Substitutions in a minibinder against a Rap1a domain protein

The target is a Rap1a immunity protein domain-containing protein from Bosea sp. BK604, and the sequence used here may be one domain of it.

Target sequence: MRRWLALAGFVAVMVTATSARAEMAAKLWLERYDAAGDGKPVYEIQIRSIENGISWVQASLKTEKTICPPGNLVLQDKQIVSILREASRRNPDIADAPLGAALFYSLRGVFPCDKR

Starting minibinder, 74 residues: DDEKDKEIKKLFEEYKEKLEKEKGGKLSDDDDNDLDKAKDDNGNTIYYLWMNEGIIYRLTEDEAIEKLKELLKQ

A model of the two together, with the target as the first chain:
């Protein structure tokens, strides 16, 4: 009986942990970033890493990519945050989306591809 | 064209000077205000105007001139 309760508790913790990682909305992330003070670089590393991952996937898509930044434009970390903030302000669906999806849609909005 | 680009860059420098007057000092490195010239996929010139509070404008040459003149009037 007690061993089964311990196993059930362990499984429940693992399930909730995996769900929580997928659920931080862009709006909440921005609120945490704005309140972070000296902690802002941690958030900037996170959003830069997500942007890098999106860029790698986009490069692999060749003609099917949907995000077309100018080749000579190097984004600063705070500009990536600004991209997320602007899109979230304009579109509540982006603000409510998980951070990775929100950033993807935000980048697509700022750097559209003129032709596919 | 090159003449519009010179005007846009001049207007942007005037806008930054206006902000410095309003602040009472030079803009810090943490200020978001920046201007980037780029080309779209068709070769058209586009300007990205980055502003405080996360505001971003993606502008044609004529739109950049109009926006910067509007900001200078405020």
């Amino acid at each position: 009986m007690r061993r089964w309760l311990a196993l059930a508790g362990f499984v429940a913790v693992m399930v909730t942990a995996t769900s929580a990682r997928a659920e931080m909305a862009a709006k909440l992330w921005l609120e945490r970033y704005d309140a972070a003070g000296d902690g802002k670089p941690v958030y900037e590393i996170q959003i830069r890493s997500i942007e890098n991952g999106i860029s790698w996937v986009q490069a692999s898509l060749k003609t099917e990519k949907t995000i077309c930044p100018p080749g000579n434009l190097v984004l600063q970390d705070k500009q990536i945050v600004s991209i997320l903030r602007e899109a979230s302000r304009r579109n509540p669906d982006i603000a409510d989306a998980p951070l990775g999806a929100a950033l993807f849609y935000s980048l697509r909005g700022v750097f559209p591809c003129d032709k596919r | 064209d090159d003449e519009k680009d010179k005007e846009i860059k001049k207007l942007f420098e005037e806008y930054k000077e206006k902000l410095e007057k309003e602040k009472g000092g030079k803009l810090s490195d943490d200020d978001d205000n920046d201007l980037d010239k780029a080309k779209d996929d068709n070769g058209n010139t586009i300007y990205y105007l980055w502003m405080n509070e996360g505001i971003i404008y993606r502008l044609t040459e004529d739109e950049a001139i109009e926006k910067l003149k509007e900001l200078l009037k405020q």

The target site combines loop residues, including Pro70, Leu73, Leu75 and Phe111, with helical ones, including Lys78, Gln79, Ser82, Ile83, Arg89 and Val110. The binder meets it with three strands and nearby loops. Nothing here is measured in an experiment: all structures and binding effects are computed predictions. Each design is made from, and compared with, the best one so far, called the reference.

1. Changing binder alanine 38 to leucine and asparagine 42 to glutamine is strongly disfavored by the calculation. Ala38, in the first strand, rests against target Pro70, while the loop residue Asn42 only grazes target Asp114 and Lys115. The variant cannot be placed reliably on the target. Leucine may be too bulky beside Pro70, but the two substitutions cannot be separated. The starting design remains the reference.

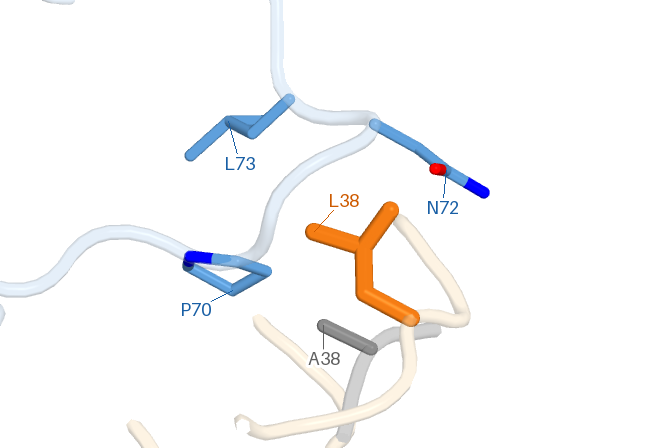
Binder alanine 38 to leucine near target Pro70, Asn72 and Leu73, with the old side chain gray, the new one orange and target residues blue. Each close-up shows one of several predicted models, with close polar atoms joined by dashes; the description keeps to bonds found in a majority of the models.

2. Aspartate 32 to valine is predicted to be beneficial. In this binder loop, aspartate scarcely reaches target Lys78 and Ser82, whereas valine packs against Lys78, plausibly using the hydrocarbon part of the lysine. Elsewhere, binder Asp34 gains a hydrogen bond to target Gln79, binder Asp29 loses its backbone hydrogen bond to Lys78, and binder Arg58 no longer rests on target Pro112. This design becomes the reference.

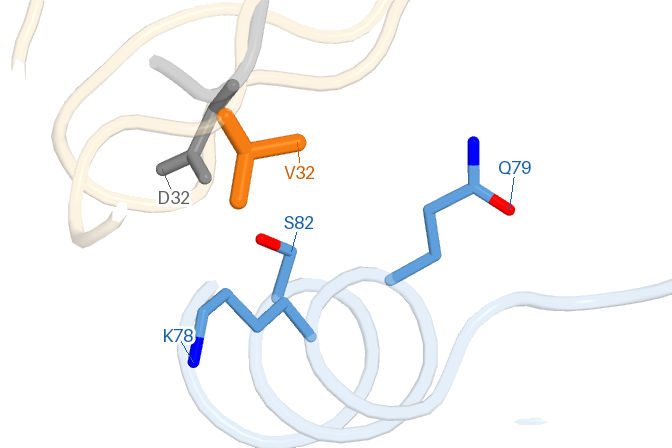
Binder aspartate 32 to valine, with target Lys78, Gln79 and Ser82.

3. Lysine 9 to glutamate is disfavored by the calculation. The substitution reverses a charge in the binder's first helix, where neither side chain keeps a contact with the target. The contacts do not explain the result, and the reference is unchanged.

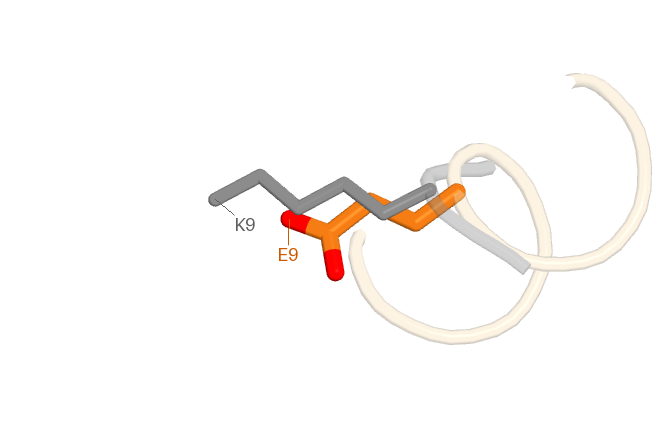
Binder lysine 9 to glutamate, with no target residue near enough to draw.

4. Lysine 9 to glutamate together with asparagine 33 to valine is favored by the calculation. Neither position holds a target contact before or after. Elsewhere, binder Trp50 gains packing against target Ser82 and the backbone of binder Gly54 gains a hydrogen bond to target Arg89, while binder Ile56 loses its packing with target Glu86. Since Glu9 alone is disfavored, the gain appears to come from Val33, perhaps through a change in the shape of its loop. Both substitutions enter the reference.

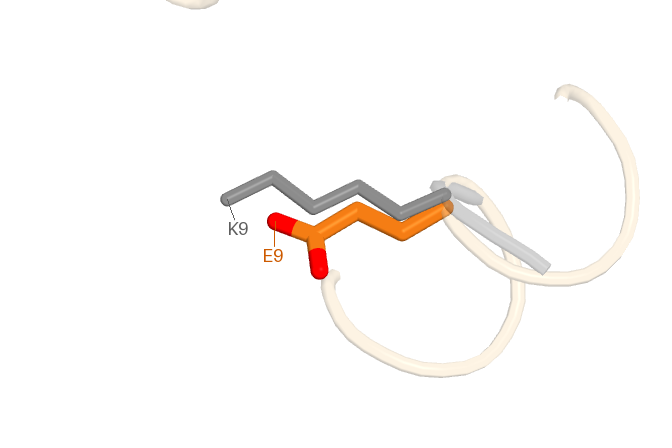
Binder lysine 9 to glutamate in design 4, with no target residue within drawing range.

5. Aspartate 2 to lysine is predicted to be neutral. This charge reversal lies at the beginning of the binder's first helix, and neither residue engages the target, which fits the lack of effect. The reference keeps Asp2.

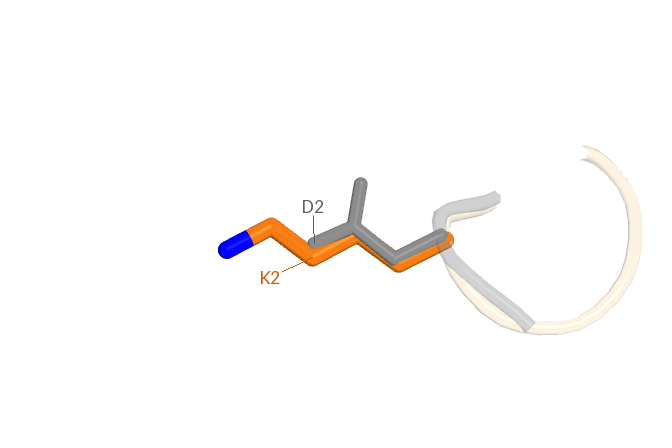
Binder aspartate 2 to lysine, with no target residue close enough to show.

6. Alanine 38 to tyrosine is predicted to be highly deleterious. The reference sets a single methyl group against target Pro70, and with a phenol ring there the model finds no dependable binding arrangement. Here the effect belongs to position 38 alone, suggesting that there is little room between this strand and the target loop. Alanine stays.

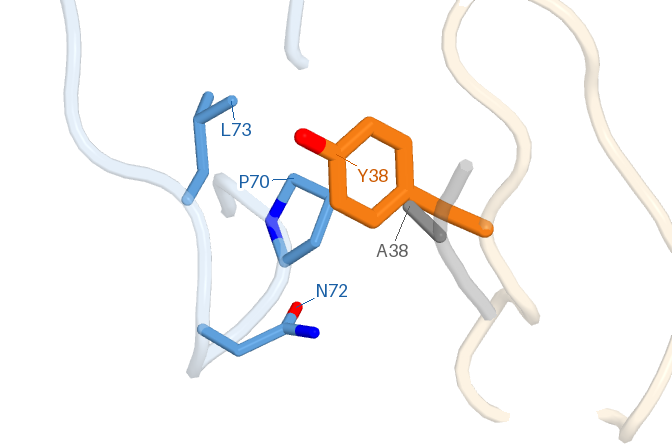
Binder alanine 38 to tyrosine, with target Pro70, Asn72 and Leu73.

7. The calculation is indifferent to changing aspartate 34 to serine. In the current reference, this first-strand aspartate only brushes target Gln76 and Gln79, while the serine forms a hydrogen bond to Gln79. A new hydrogen bond need not bring a net gain, possibly because both partners give up bonds to water to make it. The substitution is not kept.

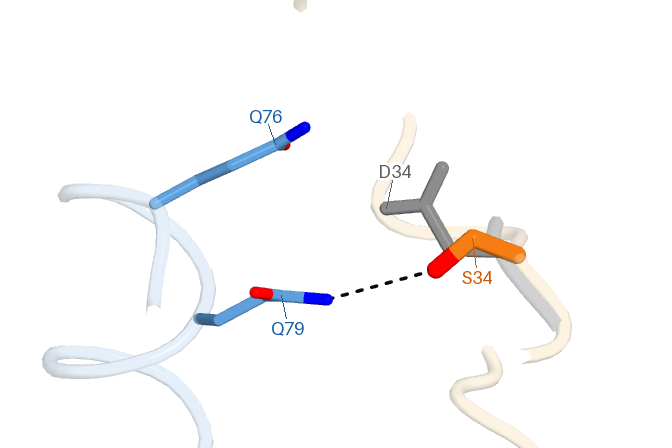
Binder aspartate 34 to serine beside target Gln76 and Gln79.

8. Phenylalanine 12 to tyrosine with tyrosine 57 to phenylalanine is predicted to make little difference. The pair adds a hydroxyl in the binder's first helix and removes one in its third strand. Both positions stay aromatic, and neither has a lasting target contact in either form. The reference stands.

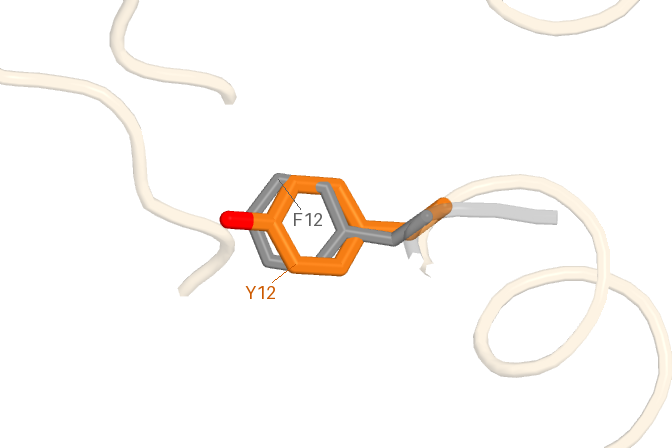
Binder phenylalanine 12 to tyrosine, too far from the target for any of its residues to be drawn.

9. Aspartate 36 to tryptophan and glycine 54 to tryptophan are, as a pair, strongly disfavored by the calculation. Binder Asp36 lies against target Leu73 and hydrogen-bonds to target Gln79, while Gly54, in the third strand, bonds through its backbone to target Arg89. The variant yields no trustworthy complex. Either indole could crowd the interface, and losing the carboxylate may also matter. Neither substitution is retained.

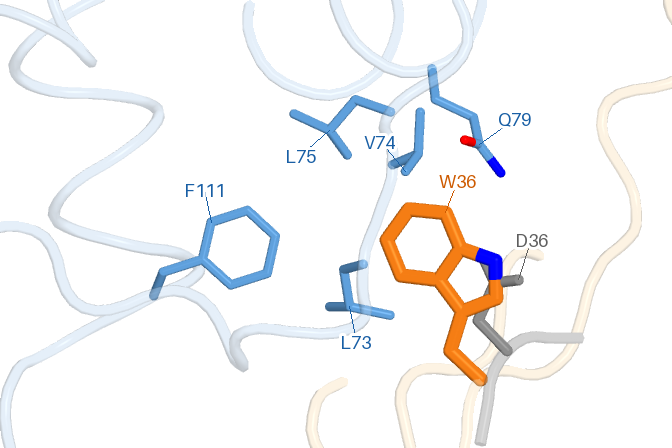
Binder aspartate 36 to tryptophan among target Leu73, Val74, Leu75, Gln79 and Phe111.

10. Valine 32 to glutamate with glutamate 53 to serine is predicted to be severely deleterious. In the reference, Val32 leans on target Lys78, and the loop residue Glu53 makes a backbone hydrogen bond to target Arg89. The variant's placement is too uncertain to read contacts from. Glutamate might seem a natural partner for lysine, but it may sacrifice the packing gained in design 2, and Ser53 could also be responsible. Both are discarded.

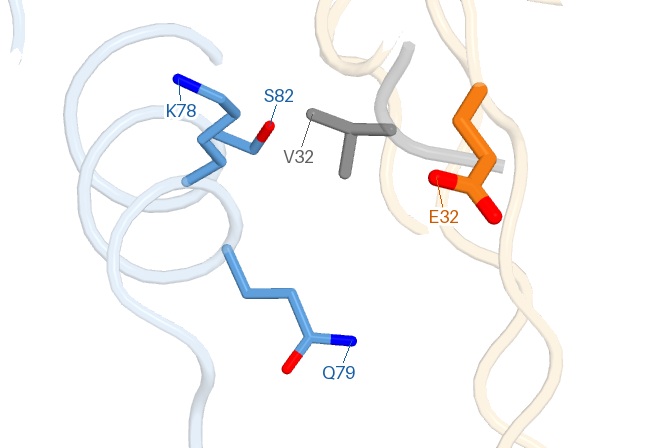
Binder valine 32 to glutamate, with the variant laid onto the earlier design's pose, near target Lys78, Gln79 and Ser82.

11. Methionine 51 to leucine is favored by the calculation. This second-strand position follows Trp50 in the binder, but neither side chain maintains a target contact, so the contacts offer no explanation. One possibility is that the less flexible leucine steadies the strand that presents Trp50. Leu51 joins the reference.

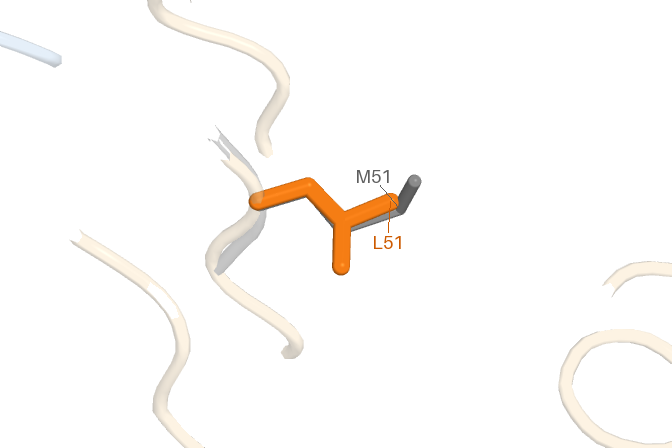
Binder methionine 51 to leucine, with no target residue near enough to appear.

12. For tryptophan 50 to threonine, the predicted effect is strongly deleterious. The tryptophan extends from the second strand across target Leu75, Gln79 and Ile83, and without it no reliable complex emerges. Threonine generally suits a strand, but it is probably much too small to cover this largely hydrophobic patch. The reference retains Trp50.

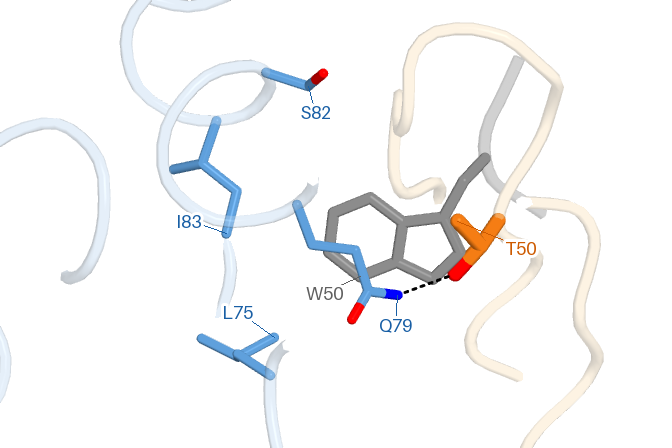
Binder tryptophan 50 to threonine, with target Leu75, Gln79, Ser82 and Ile83.

13. Glycine 54 to alanine is heavily disfavored by the calculation. The backbone hydrogen bond to target Arg89 survives, and the alanine also packs against target Ser82, Arg85 and Glu86. More contact is therefore not always better. The methyl may press too closely on the target helix, or the binder may need a backbone conformation that glycine adopts more easily. Gly54 is kept.

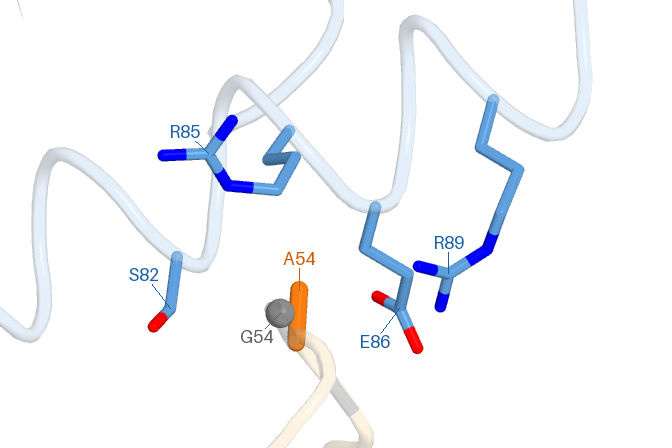
Binder glycine 54 to alanine, with target Ser82, Arg85, Glu86 and Arg89.

14. Alanine 38 to arginine combined with lysine 39 to valine is predicted to be highly deleterious. In the reference, Ala38 sits on target Pro70, and Lys39 makes only glancing contact with Pro70 and target Asn72. The model cannot dock the variant with any certainty. Crowding by arginine would agree with designs 1 and 6, although Val39 may contribute. The reference does not change.

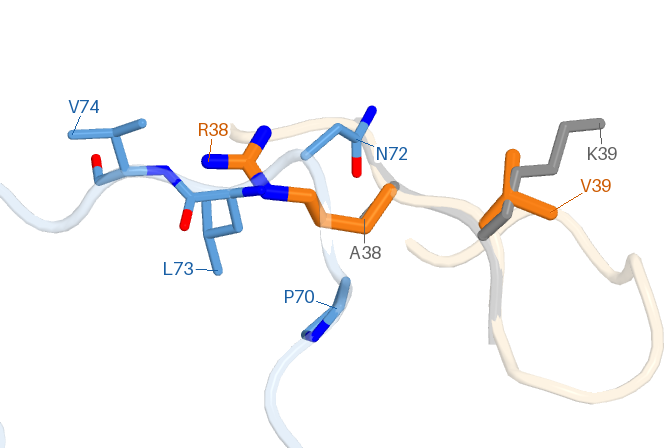
Binder alanine 38 to arginine and lysine 39 to valine, overlaid on the earlier design's pose, with target Pro70, Asn72, Leu73 and Val74.

15. Alanine 38 to phenylalanine is strongly disfavored by the calculation. The ring contacts target Pro70 and Leu73, but binder Tyr48 loses its packing against those same residues, while gaining a hydrogen bond to the backbone of target Val110. Phenylalanine seems to compete with Tyr48 for surface that is already covered, another sign that position 38 lacks spare room. Ala38 remains.

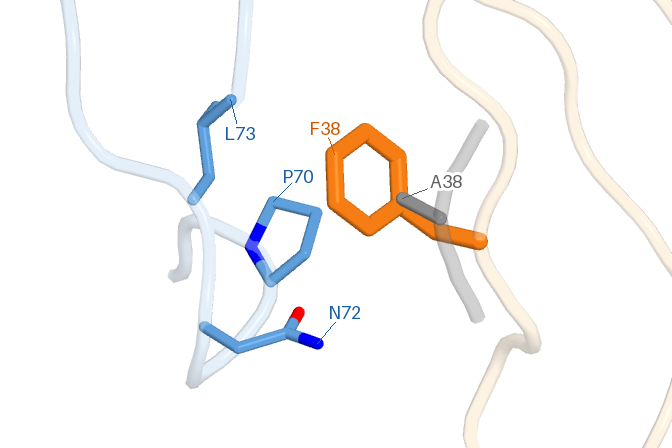
Binder alanine 38 to phenylalanine beside target Pro70, Asn72 and Leu73.

16. Serine 28 to threonine with isoleucine 55 to tyrosine is predicted to be beneficial. Loop position 28 has no persistent target contact with either residue. In the third strand, Ile55 hardly reaches target Arg89, whereas Tyr55 packs against it. Aromatic rings pair well with the flat, positively charged end of arginine, so tyrosine is a plausible source of the gain, though no variant isolates it. Both substitutions are carried forward.

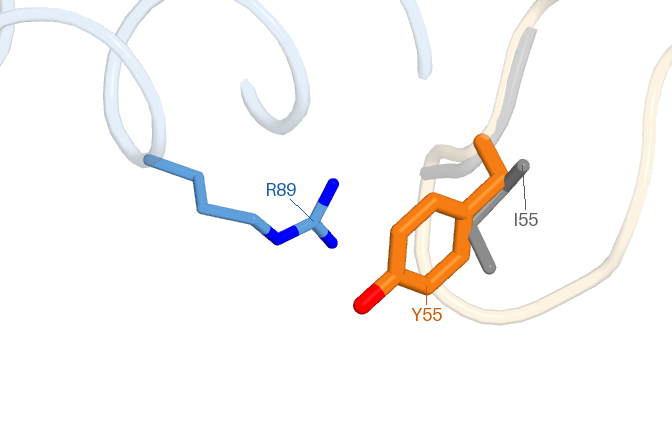
Binder isoleucine 55 to tyrosine, with target Arg89.

17. Changing glycine 54 to tyrosine and isoleucine 56 to methionine is sharply disfavored by the calculation. In the reference, Gly54 supplies a backbone hydrogen bond to target Arg89, and Ile56 nestles against target Ser82, Ile83 and Val110. No convincing binding mode is found for the variant. Since even alanine is disfavored at position 54, tyrosine could be enough to explain this, leaving the effect of methionine unknown. Neither is adopted.

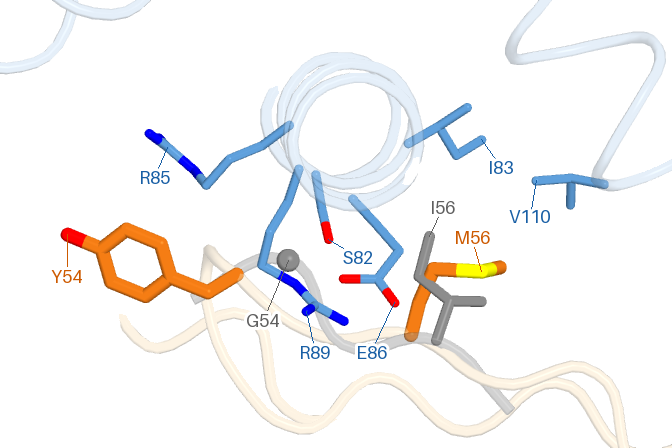
Binder isoleucine 56 to methionine and glycine 54 to tyrosine, with target Ser82, Ile83, Arg85, Glu86, Arg89 and Val110.

18. Lysine 39 to glycine with arginine 58 to tyrosine has a large deleterious effect in the prediction. Lys39 lightly touches target Pro70 and Asn72, and glycine keeps only the touch on Pro70. In the third strand, Arg58 skims target Val110, while tyrosine holds no contact. Binder Lys37 also loses its backbone hydrogen bond to Asn72. Glycine may loosen the first strand, but the effects of the two substitutions are not separated, and both are dropped.

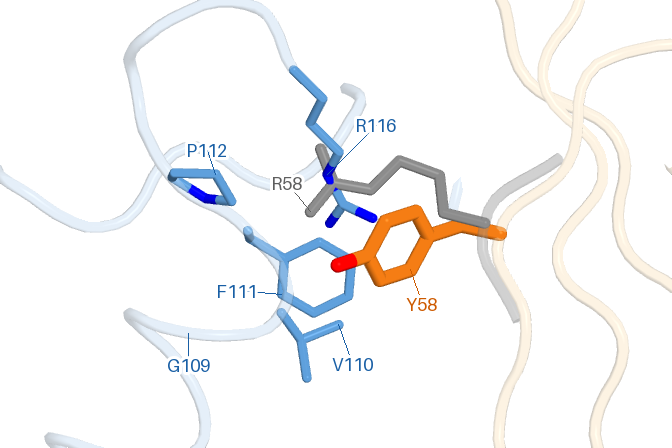
Binder arginine 58 to tyrosine, with target Gly109, Val110, Phe111, Pro112 and Arg116.

The best design overall is design 16, which the calculation strongly favors over the start and whose interface is predicted with confidence. It carries lysine 9 to glutamate, serine 28 to threonine, aspartate 32 to valine, asparagine 33 to valine, methionine 51 to leucine and isoleucine 55 to tyrosine.

Final sequence: DDEKDKEIEKLFEEYKEKLEKEKGGKLTDDDVVDLDKAKDDNGNTIYYLWLNEGYIYRLTEDEAIEKLKELLKQ

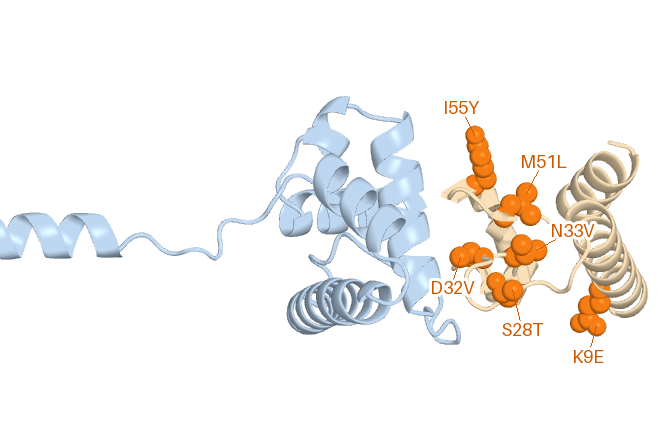
The whole final complex, with the target pale blue, the binder pale orange and side chains that differ from the start as orange spheres.

Against this target, the predictions favor an aromatic and hydrophobic center presented on strands. Binder Trp50 covers target Leu75, Gln79, Ser82 and Ile83. It is flanked by binder Tyr48 on target Pro70 and Phe111, and by binder Ile56 on target Ser82, Ile83 and Val110. The case for a large side chain is firmest at position 50, the only one of these substituted alone.

Around that center, the favored design meets target Lys78 with nonpolar packing from binder Val32 and a salt bridge from binder Asp30. Target Gln79 hydrogen-bonds to binder Asp34 and Asp36, with serine about as good at position 34, and target Asn72 bonds to the backbone of binder Lys37. Target Arg89 is met by the backbones of binder Glu53 and Gly54 and by the aromatic Tyr55. Binder Val33 and Leu51 also appear helpful despite lacking steady target contacts.

Finally, the predictions favor keeping the binder small where it seems to approach the target most closely, with alanine at 38 and glycine at 54. They argue against adding bulk at either position, even when it brings new contacts, and against shrinking Trp50. Glycine or valine at 39 and glutamate at 32 also call for caution, although each is disfavored only as part of a pair.